# Editing a minibinder against S23 ribosomal protein

The target is S23 ribosomal protein from Bacteroidota: MDFVTEIYLLTNDYPKEEMFGLISQTRRAATSIPFNIAEGSAKSSDKDFARFLEMAIGSSMELETALIVAFNLKYIDLQKLAEKQSKITELQKMIYKFKTNLN

The starting binder: SSSDEALEALRRLAEAIEAAEREANGRRHSRRLRRLLRRQFRALKRLVRQLVRFVRDDADSEDADSVARFVHFEIRIARGIIASLLRLIRAN

All structures and changes in binding described here come from computer prediction, and none has been measured at the bench.

## p.Gln50Asn + p.Phe73Tyr + p.Glu74Phe + p.Ile77Tyr

Binder Gln50, on helix 2, hydrogen-bonds to target Asp46. On binder helix 3, Phe73 and Ile77 pack around target Pro34, while Glu74 grazes Ile37 and Phe98. What follows from shortening the first and putting new rings at the others?

The candidate is predicted to bind much more weakly. Asn50 keeps the hydrogen bond and Phe74 gains packing, but both tyrosines largely lose target Pro34. The bulkier helix 3 may sit poorly, though no edit is isolated.

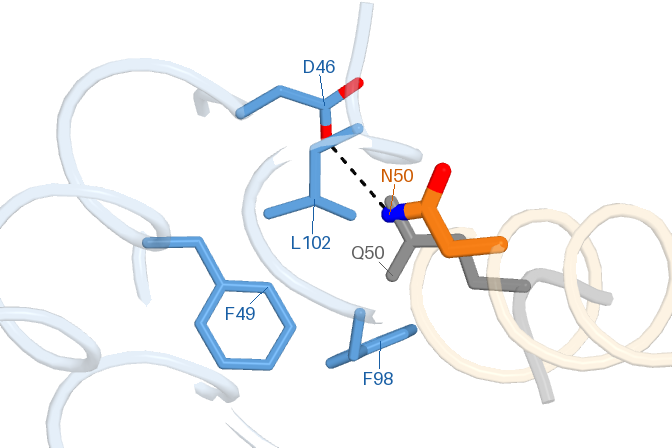
The p.Gln50Asn edit beside target Asp46, Phe98 and Leu102, with the old side chain gray, the new one orange and target residues blue. In every panel, a dashed line is a polar contact in that particular model; the text goes by what most predictions agree on, which may be fewer bonds.

## p.Ala43Arg + p.Leu51Tyr + p.Asp63Glu + p.Arg69Gln

On binder helix 2, Ala43 rests on target Ala42 and Leu51 on Phe98. On helix 3, Asp63 forms salt bridges with target Lys93 and Lys97, and Arg69 with Glu90. How do these four edits fare?

They are expected to hurt badly, and no reliable binding arrangement emerges. Crowding or the loss of Arg69's charge could be responsible.

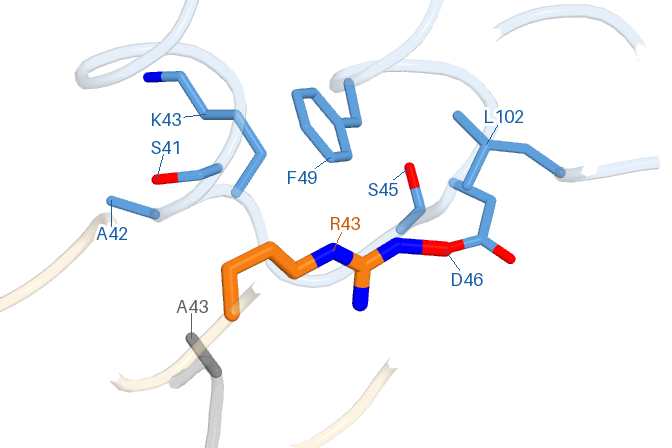
The p.Ala43Arg edit near target Ser41, Ala42 and Lys43.

## p.Arg69Lys

Can lysine stand in for binder Arg69 opposite target Glu90?

Predicted binding is far weaker. Lys69 finds no stable partner, and binder Ser66, Val67 and Phe70 each lose a packing contact. Charge alone seems insufficient: arginine's longer reach and forked tip may hold this part of helix 3 in place.

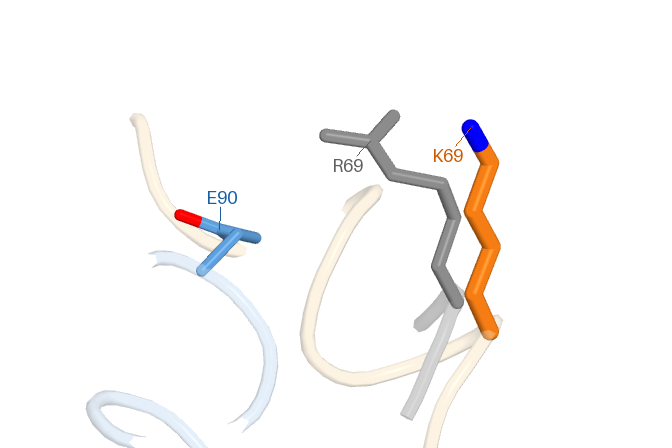
The p.Arg69Lys edit with target Glu90.

## p.Gln50Met

Besides hydrogen-bonding to target Asp46, binder Gln50 lies against Phe98 and Leu102. What does a nonpolar side chain do here?

It is expected to hurt considerably. Met50 retains the packing but cannot donate a hydrogen bond, which probably leaves the target's carboxylate short of a partner.

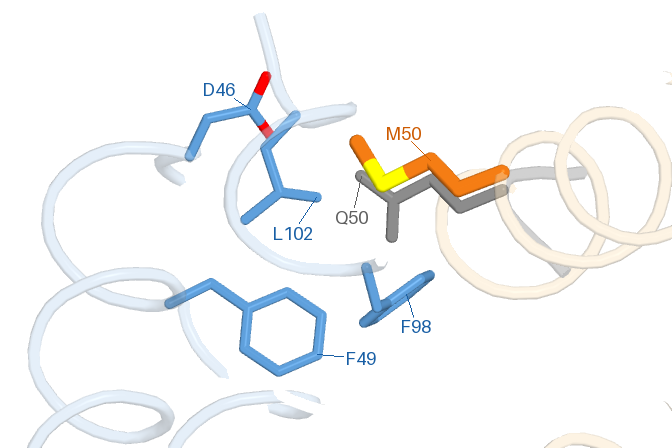
The p.Gln50Met edit among target Asp46, Phe49, Phe98 and Leu102.

## p.Arg46Tyr

Binder Arg46, on helix 2, makes a salt bridge with target Asp46. How does tyrosine compare?

This candidate is predicted to bind far more weakly. Tyr46 hydrogen-bonds to target Asp46 and packs against Ser41 and Phe49, but binder Leu47 loses Phe49 and Gln50 loses its hydrogen bond. The ring apparently disturbs its neighbors while giving up a charge pair.

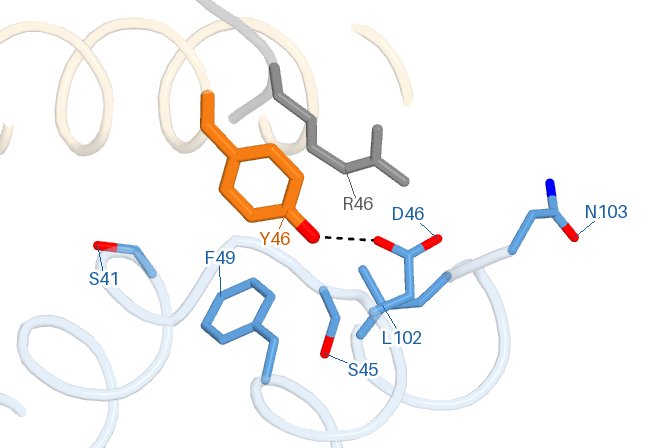
The p.Arg46Tyr edit near target Ser41, Asp46 and Phe49.

## p.Arg69Gly

What happens when binder Arg69, the partner of target Glu90, loses its side chain altogether?

The edit is expected to hurt a great deal. The salt bridge disappears and binder Ser66 no longer packs against Glu90. Glycine may also loosen the helix, but the similar result with lysine points to the missing bridge.

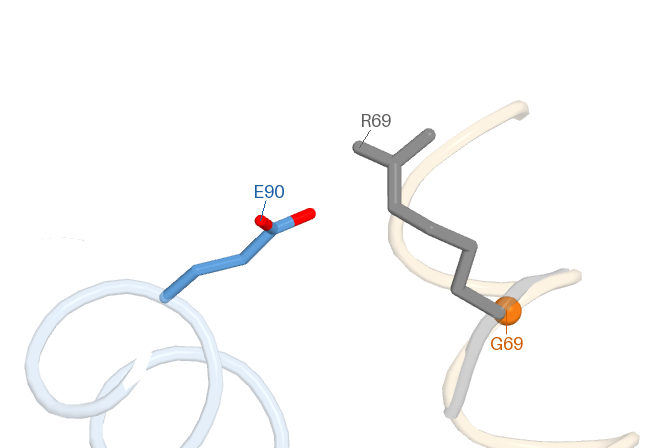
The p.Arg69Gly edit with target Glu90.

## p.Arg46Phe + p.Phe54Tyr + p.Asp58Glu + p.Asp63Lys

Binder Arg46 pairs with target Asp46. Further along helix 2, Phe54 covers target Lys97 and Phe98, and both Asp58 and Asp63 of the binder bridge to Lys97. What is the effect of changing all four?

Much weaker binding is predicted, with no dependable placement of the binder. Removing Arg46's charge and setting a lysine opposite the target's lysines are both plausible causes.

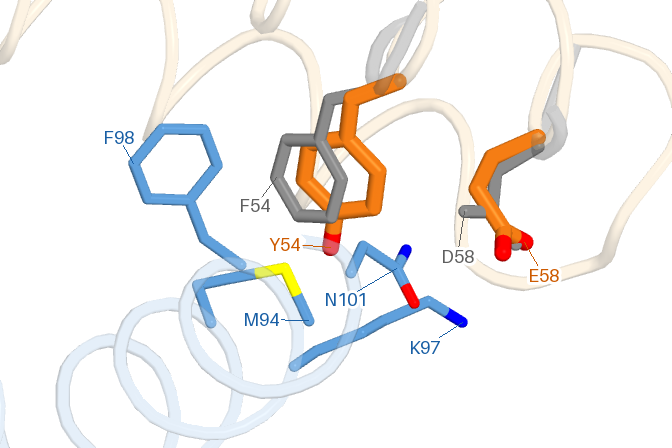
The p.Phe54Tyr and p.Asp58Glu edits, laid onto the earlier design's pose, near target Lys97, Phe98 and Asn101.

## p.Glu74Ala

Binder Glu74 only brushes target Ile37 and Phe98. What does trimming it to alanine do?

The candidate is predicted to bind more tightly and becomes the working design. Ala74 makes no lasting target contact, while binder Arg46 gains a hydrogen bond to the backbone of target Ser44. The benefit probably comes from removing an unpaired charge beside a hydrophobic surface; alanine also favors helices.

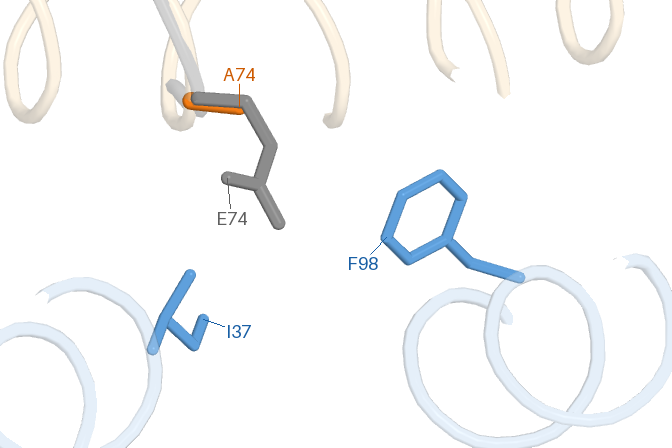
The p.Glu74Ala edit beside target Ile37 and Phe98.

## p.Ala43Gly + p.Leu47Trp + p.Gln50Val + p.Ile77Leu

Binder Ala43 touches target Ala42, Leu47 meets Ser41 and Phe49, Gln50 bonds to Asp46, and Ile77 sits on Pro34, Ile37 and Ala38. How does this reshaping turn out?

It is expected to hurt severely, leaving no convincing model of the complex. Valine, like methionine, cannot hydrogen-bond to target Asp46, although the other edits may contribute.

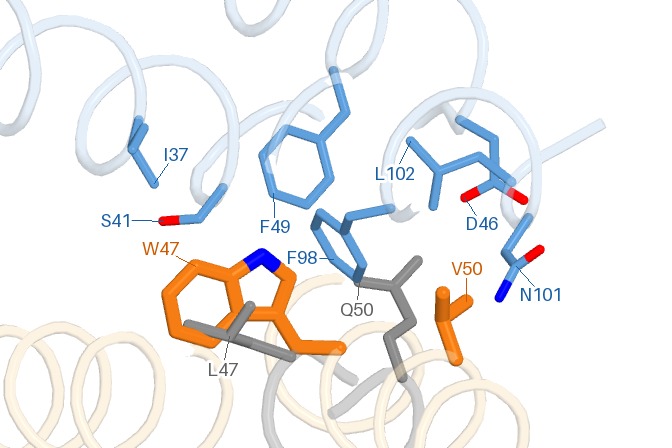
The p.Leu47Trp and p.Gln50Val edits near target Ser41, Asp46, Phe49 and Phe98.

## p.Leu47Gln + p.Asp58Met + p.Ile77Val + p.Ile81Trp

Binder Leu47 lies on target Ser41 and Phe49, Asp58 pairs with Lys97, and the helix 3 isoleucines cover Ala38 and its neighbors. What do these replacements bring?

Predicted binding becomes much weaker. Gln47 keeps the same partners, Met58 hardly reaches target Lys97, Val77 loses Ile37, and Trp81 adds Ala42. A polar group against target Phe49 or thinner packing at binder position 77 may be costly, but the contacts don't settle it.

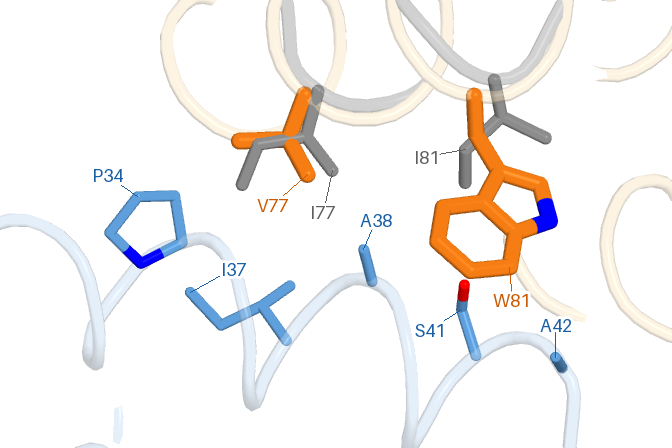
The p.Ile77Val and p.Ile81Trp edits along target Pro34, Ile37, Ala38 and Ala42.

## p.Gln40Thr + p.Arg46Leu + p.Arg53Val + p.Val67Lys

Binder Gln40 skims target Ala42, Arg46 hydrogen-bonds to the loop backbone at Lys43 and Ser44, Arg53 bonds to the backbone of Asn101, and Val67 touches Met94. How does this candidate compare with the working design?

It is predicted to bind far more weakly. Lys67 still meets target Met94, but the other three new residues have no steady contacts. The lost backbone hydrogen bonds are a likely part of the cost.

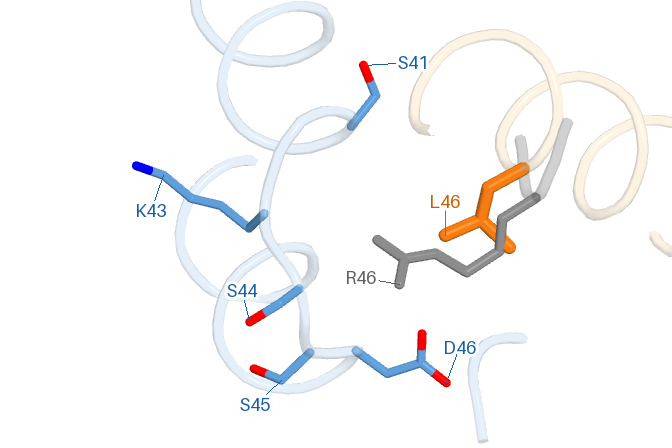
The p.Arg46Leu edit beside target Lys43, Ser44, Ser45 and Asp46.

## p.Asp63Glu

In the working design, binder Asp63 forms a salt bridge with target Lys97. Does a longer acid matter?

Predicted binding is about the same, and Asp63 stays. Glu63 makes the same bridge, presumably because the flexible lysine accommodates either length.

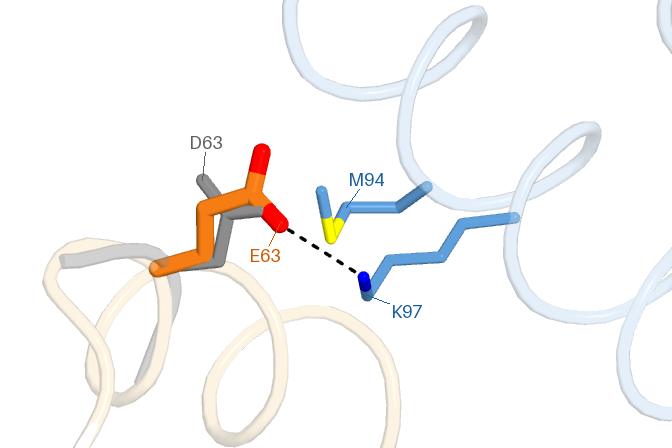
The p.Asp63Glu edit near target Met94 and Lys97.

## p.Phe54Gln

Binder Phe54 lies across target Lys97 and Phe98. What does an amide offer in place of the ring?

The swap is expected to hurt substantially. Gln54 hydrogen-bonds to target Asn101 but gives up both packing contacts. One polar bond evidently cannot make up for the nonpolar surface that the ring buried.

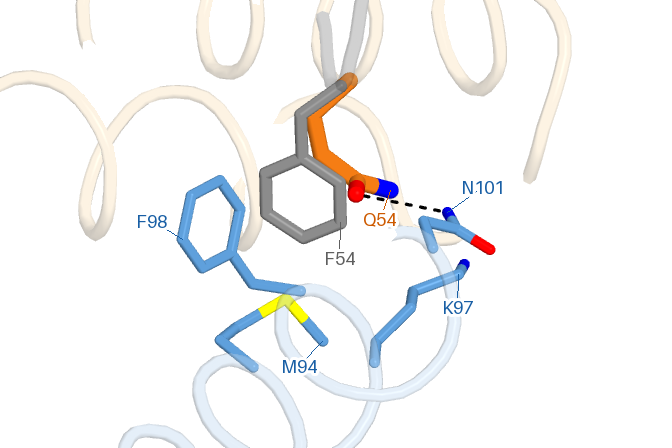
The p.Phe54Gln edit among target Met94, Lys97, Phe98 and Asn101.

## p.Gln50Leu + p.Arg69His + p.Phe70Trp + p.Ile81Trp

Binder Gln50 and Arg69 engage target Asp46 and Glu90. Phe70, on helix 3, nestles among target Leu91, Met94, Ile95 and Phe98, and Ile81 touches Ala38. What results from editing them together?

Far weaker binding is predicted, and the binder has no well-defined position. Two polar contacts that mattered in single edits are probably lost, so the tryptophans cannot be judged separately.

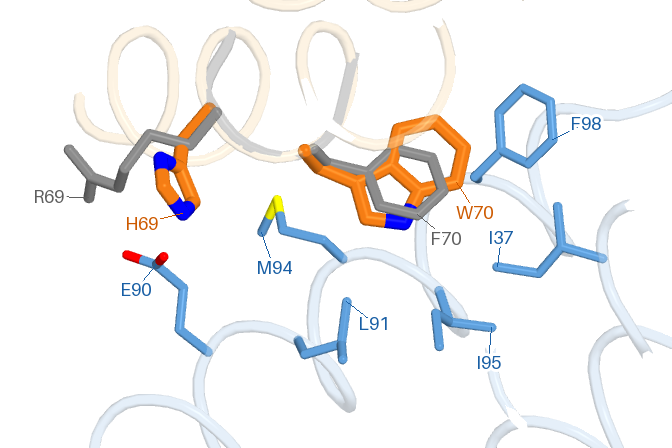
The p.Phe70Trp and p.Arg69His edits, laid onto the earlier design's pose, near target Glu90, Leu91, Met94 and Phe98.

## p.Gln50His

How does histidine manage at binder position 50, where glutamine contacts target Asp46, Phe98 and Leu102?

It is expected to make little difference, so the working design keeps Gln50. His50 preserves both the packing and the hydrogen bond, likely because its ring, unlike methionine, carries a donor.

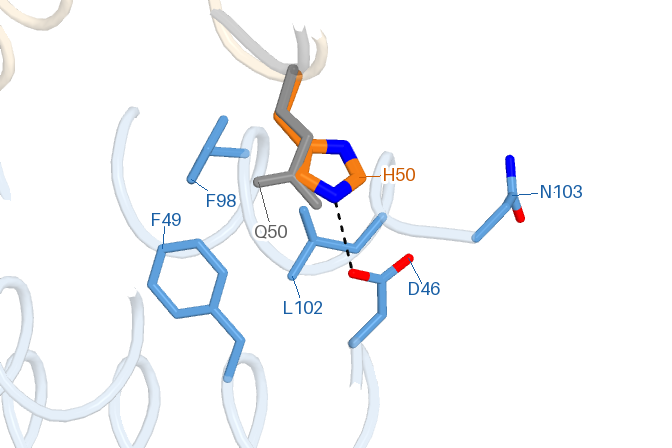
The p.Gln50His edit among target Asp46, Phe49, Phe98 and Leu102.

## p.Phe54Trp + p.Asp58Asn + p.Val67Asp + p.Phe70Leu

Binder Phe54, Val67 and Phe70 cover the target helix around Met94 and Phe98, with Asp58 bridging to Lys97. What do these four edits do?

The candidate is predicted to bind much more weakly and yields no trustworthy pose. A charge against target Met94 and a smaller residue at binder position 70 could both undermine the hydrophobic center.

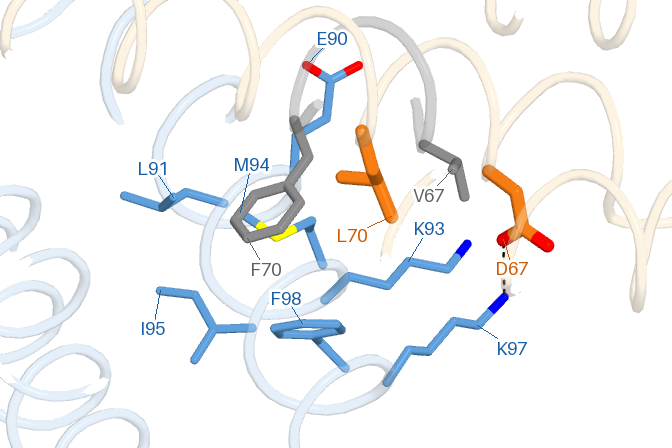
The p.Phe70Leu and p.Val67Asp edits near target Leu91, Met94, Ile95 and Phe98.

## p.Leu36His + p.Leu47Phe + p.Arg56Glu + p.Asp58Asn

On binder helix 2, Leu36 and Arg56 have no regular target partners, Leu47 packs against target Ser41 and Phe49, and Asp58 pairs with Lys97. How does this set fare?

Tighter binding is predicted, and all four edits enter the working design. Phe47 keeps leucine's partners and also reaches target Phe98. His36 and Glu56 stay clear of the target, and Asn58 gives up the salt bridge, while binder Phe54 and Asp57 pick up target Asn101. Fuller aromatic packing is a reasonable explanation, though p.Leu47Phe is never tried alone.

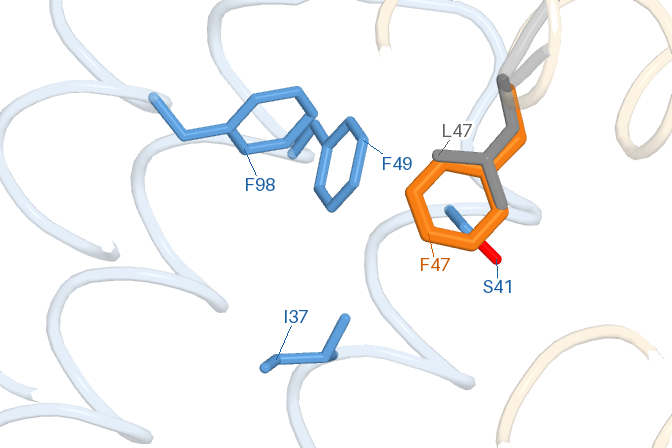
The p.Leu47Phe edit among target Ile37, Ser41, Phe49 and Phe98.

## p.Gln50Asn

Binder Gln50 now touches target Phe49 as well as Asp46, Phe98 and Leu102. What does shortening it do on its own?

Predicted binding is essentially unchanged, and Gln50 remains. Asn50 loses target Phe49 but keeps the rest, including the hydrogen bond. This suggests that the first candidate suffered mainly from its helix 3 edits, although the background differs.

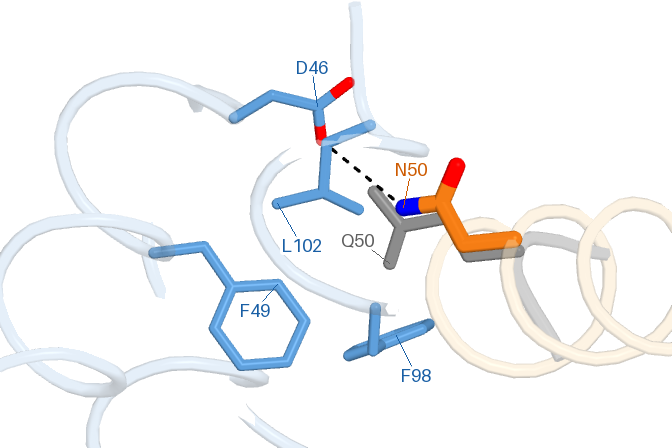
The p.Gln50Asn edit among target Asp46, Phe49, Phe98 and Leu102.

## The resulting design and what the target wants

The best design carries p.Leu36His + p.Leu47Phe + p.Arg56Glu + p.Asp58Asn + p.Glu74Ala. It is predicted to bind far more tightly than the start, with a confidently modelled interface.

Its sequence: SSSDEALEALRRLAEAIEAAEREANGRRHSRRLRRHLRRQFRALKRFVRQLVRFVEDNADSEDADSVARFVHFAIRIARGIIASLLRLIRAN

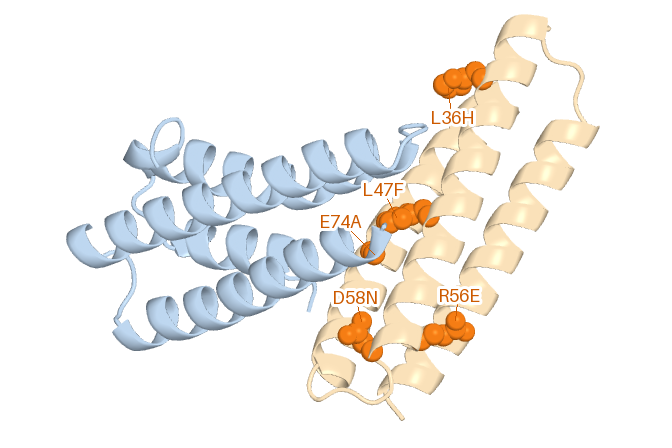
The whole final complex, with the target pale blue, the binder pale orange and side chains that differ from the start as orange spheres.

The predictions favor a hydrophobic center around target Phe98, covered by binder Phe47, Leu51, Phe54 and Phe70, with Val67 on target Met94 and Phe73, Ile77 and Ile81 along target Pro34 to Ala38. Of these binder residues, only Phe54 is tested alone. At binder position 74, alanine is preferred to glutamate.

Around that center, they favor binder Arg69 for target Glu90, Arg46 for target Asp46 and the adjoining loop, and a hydrogen-bond donor at binder position 50, whether glutamine, histidine or asparagine. Either acid serves at binder position 63 opposite target Lys97, while the bridge from position 58 appears dispensable.

The changes to avoid, by these predictions, are replacing either of those arginines, making binder position 50 nonpolar, and trading the ring of Phe54 for an amide.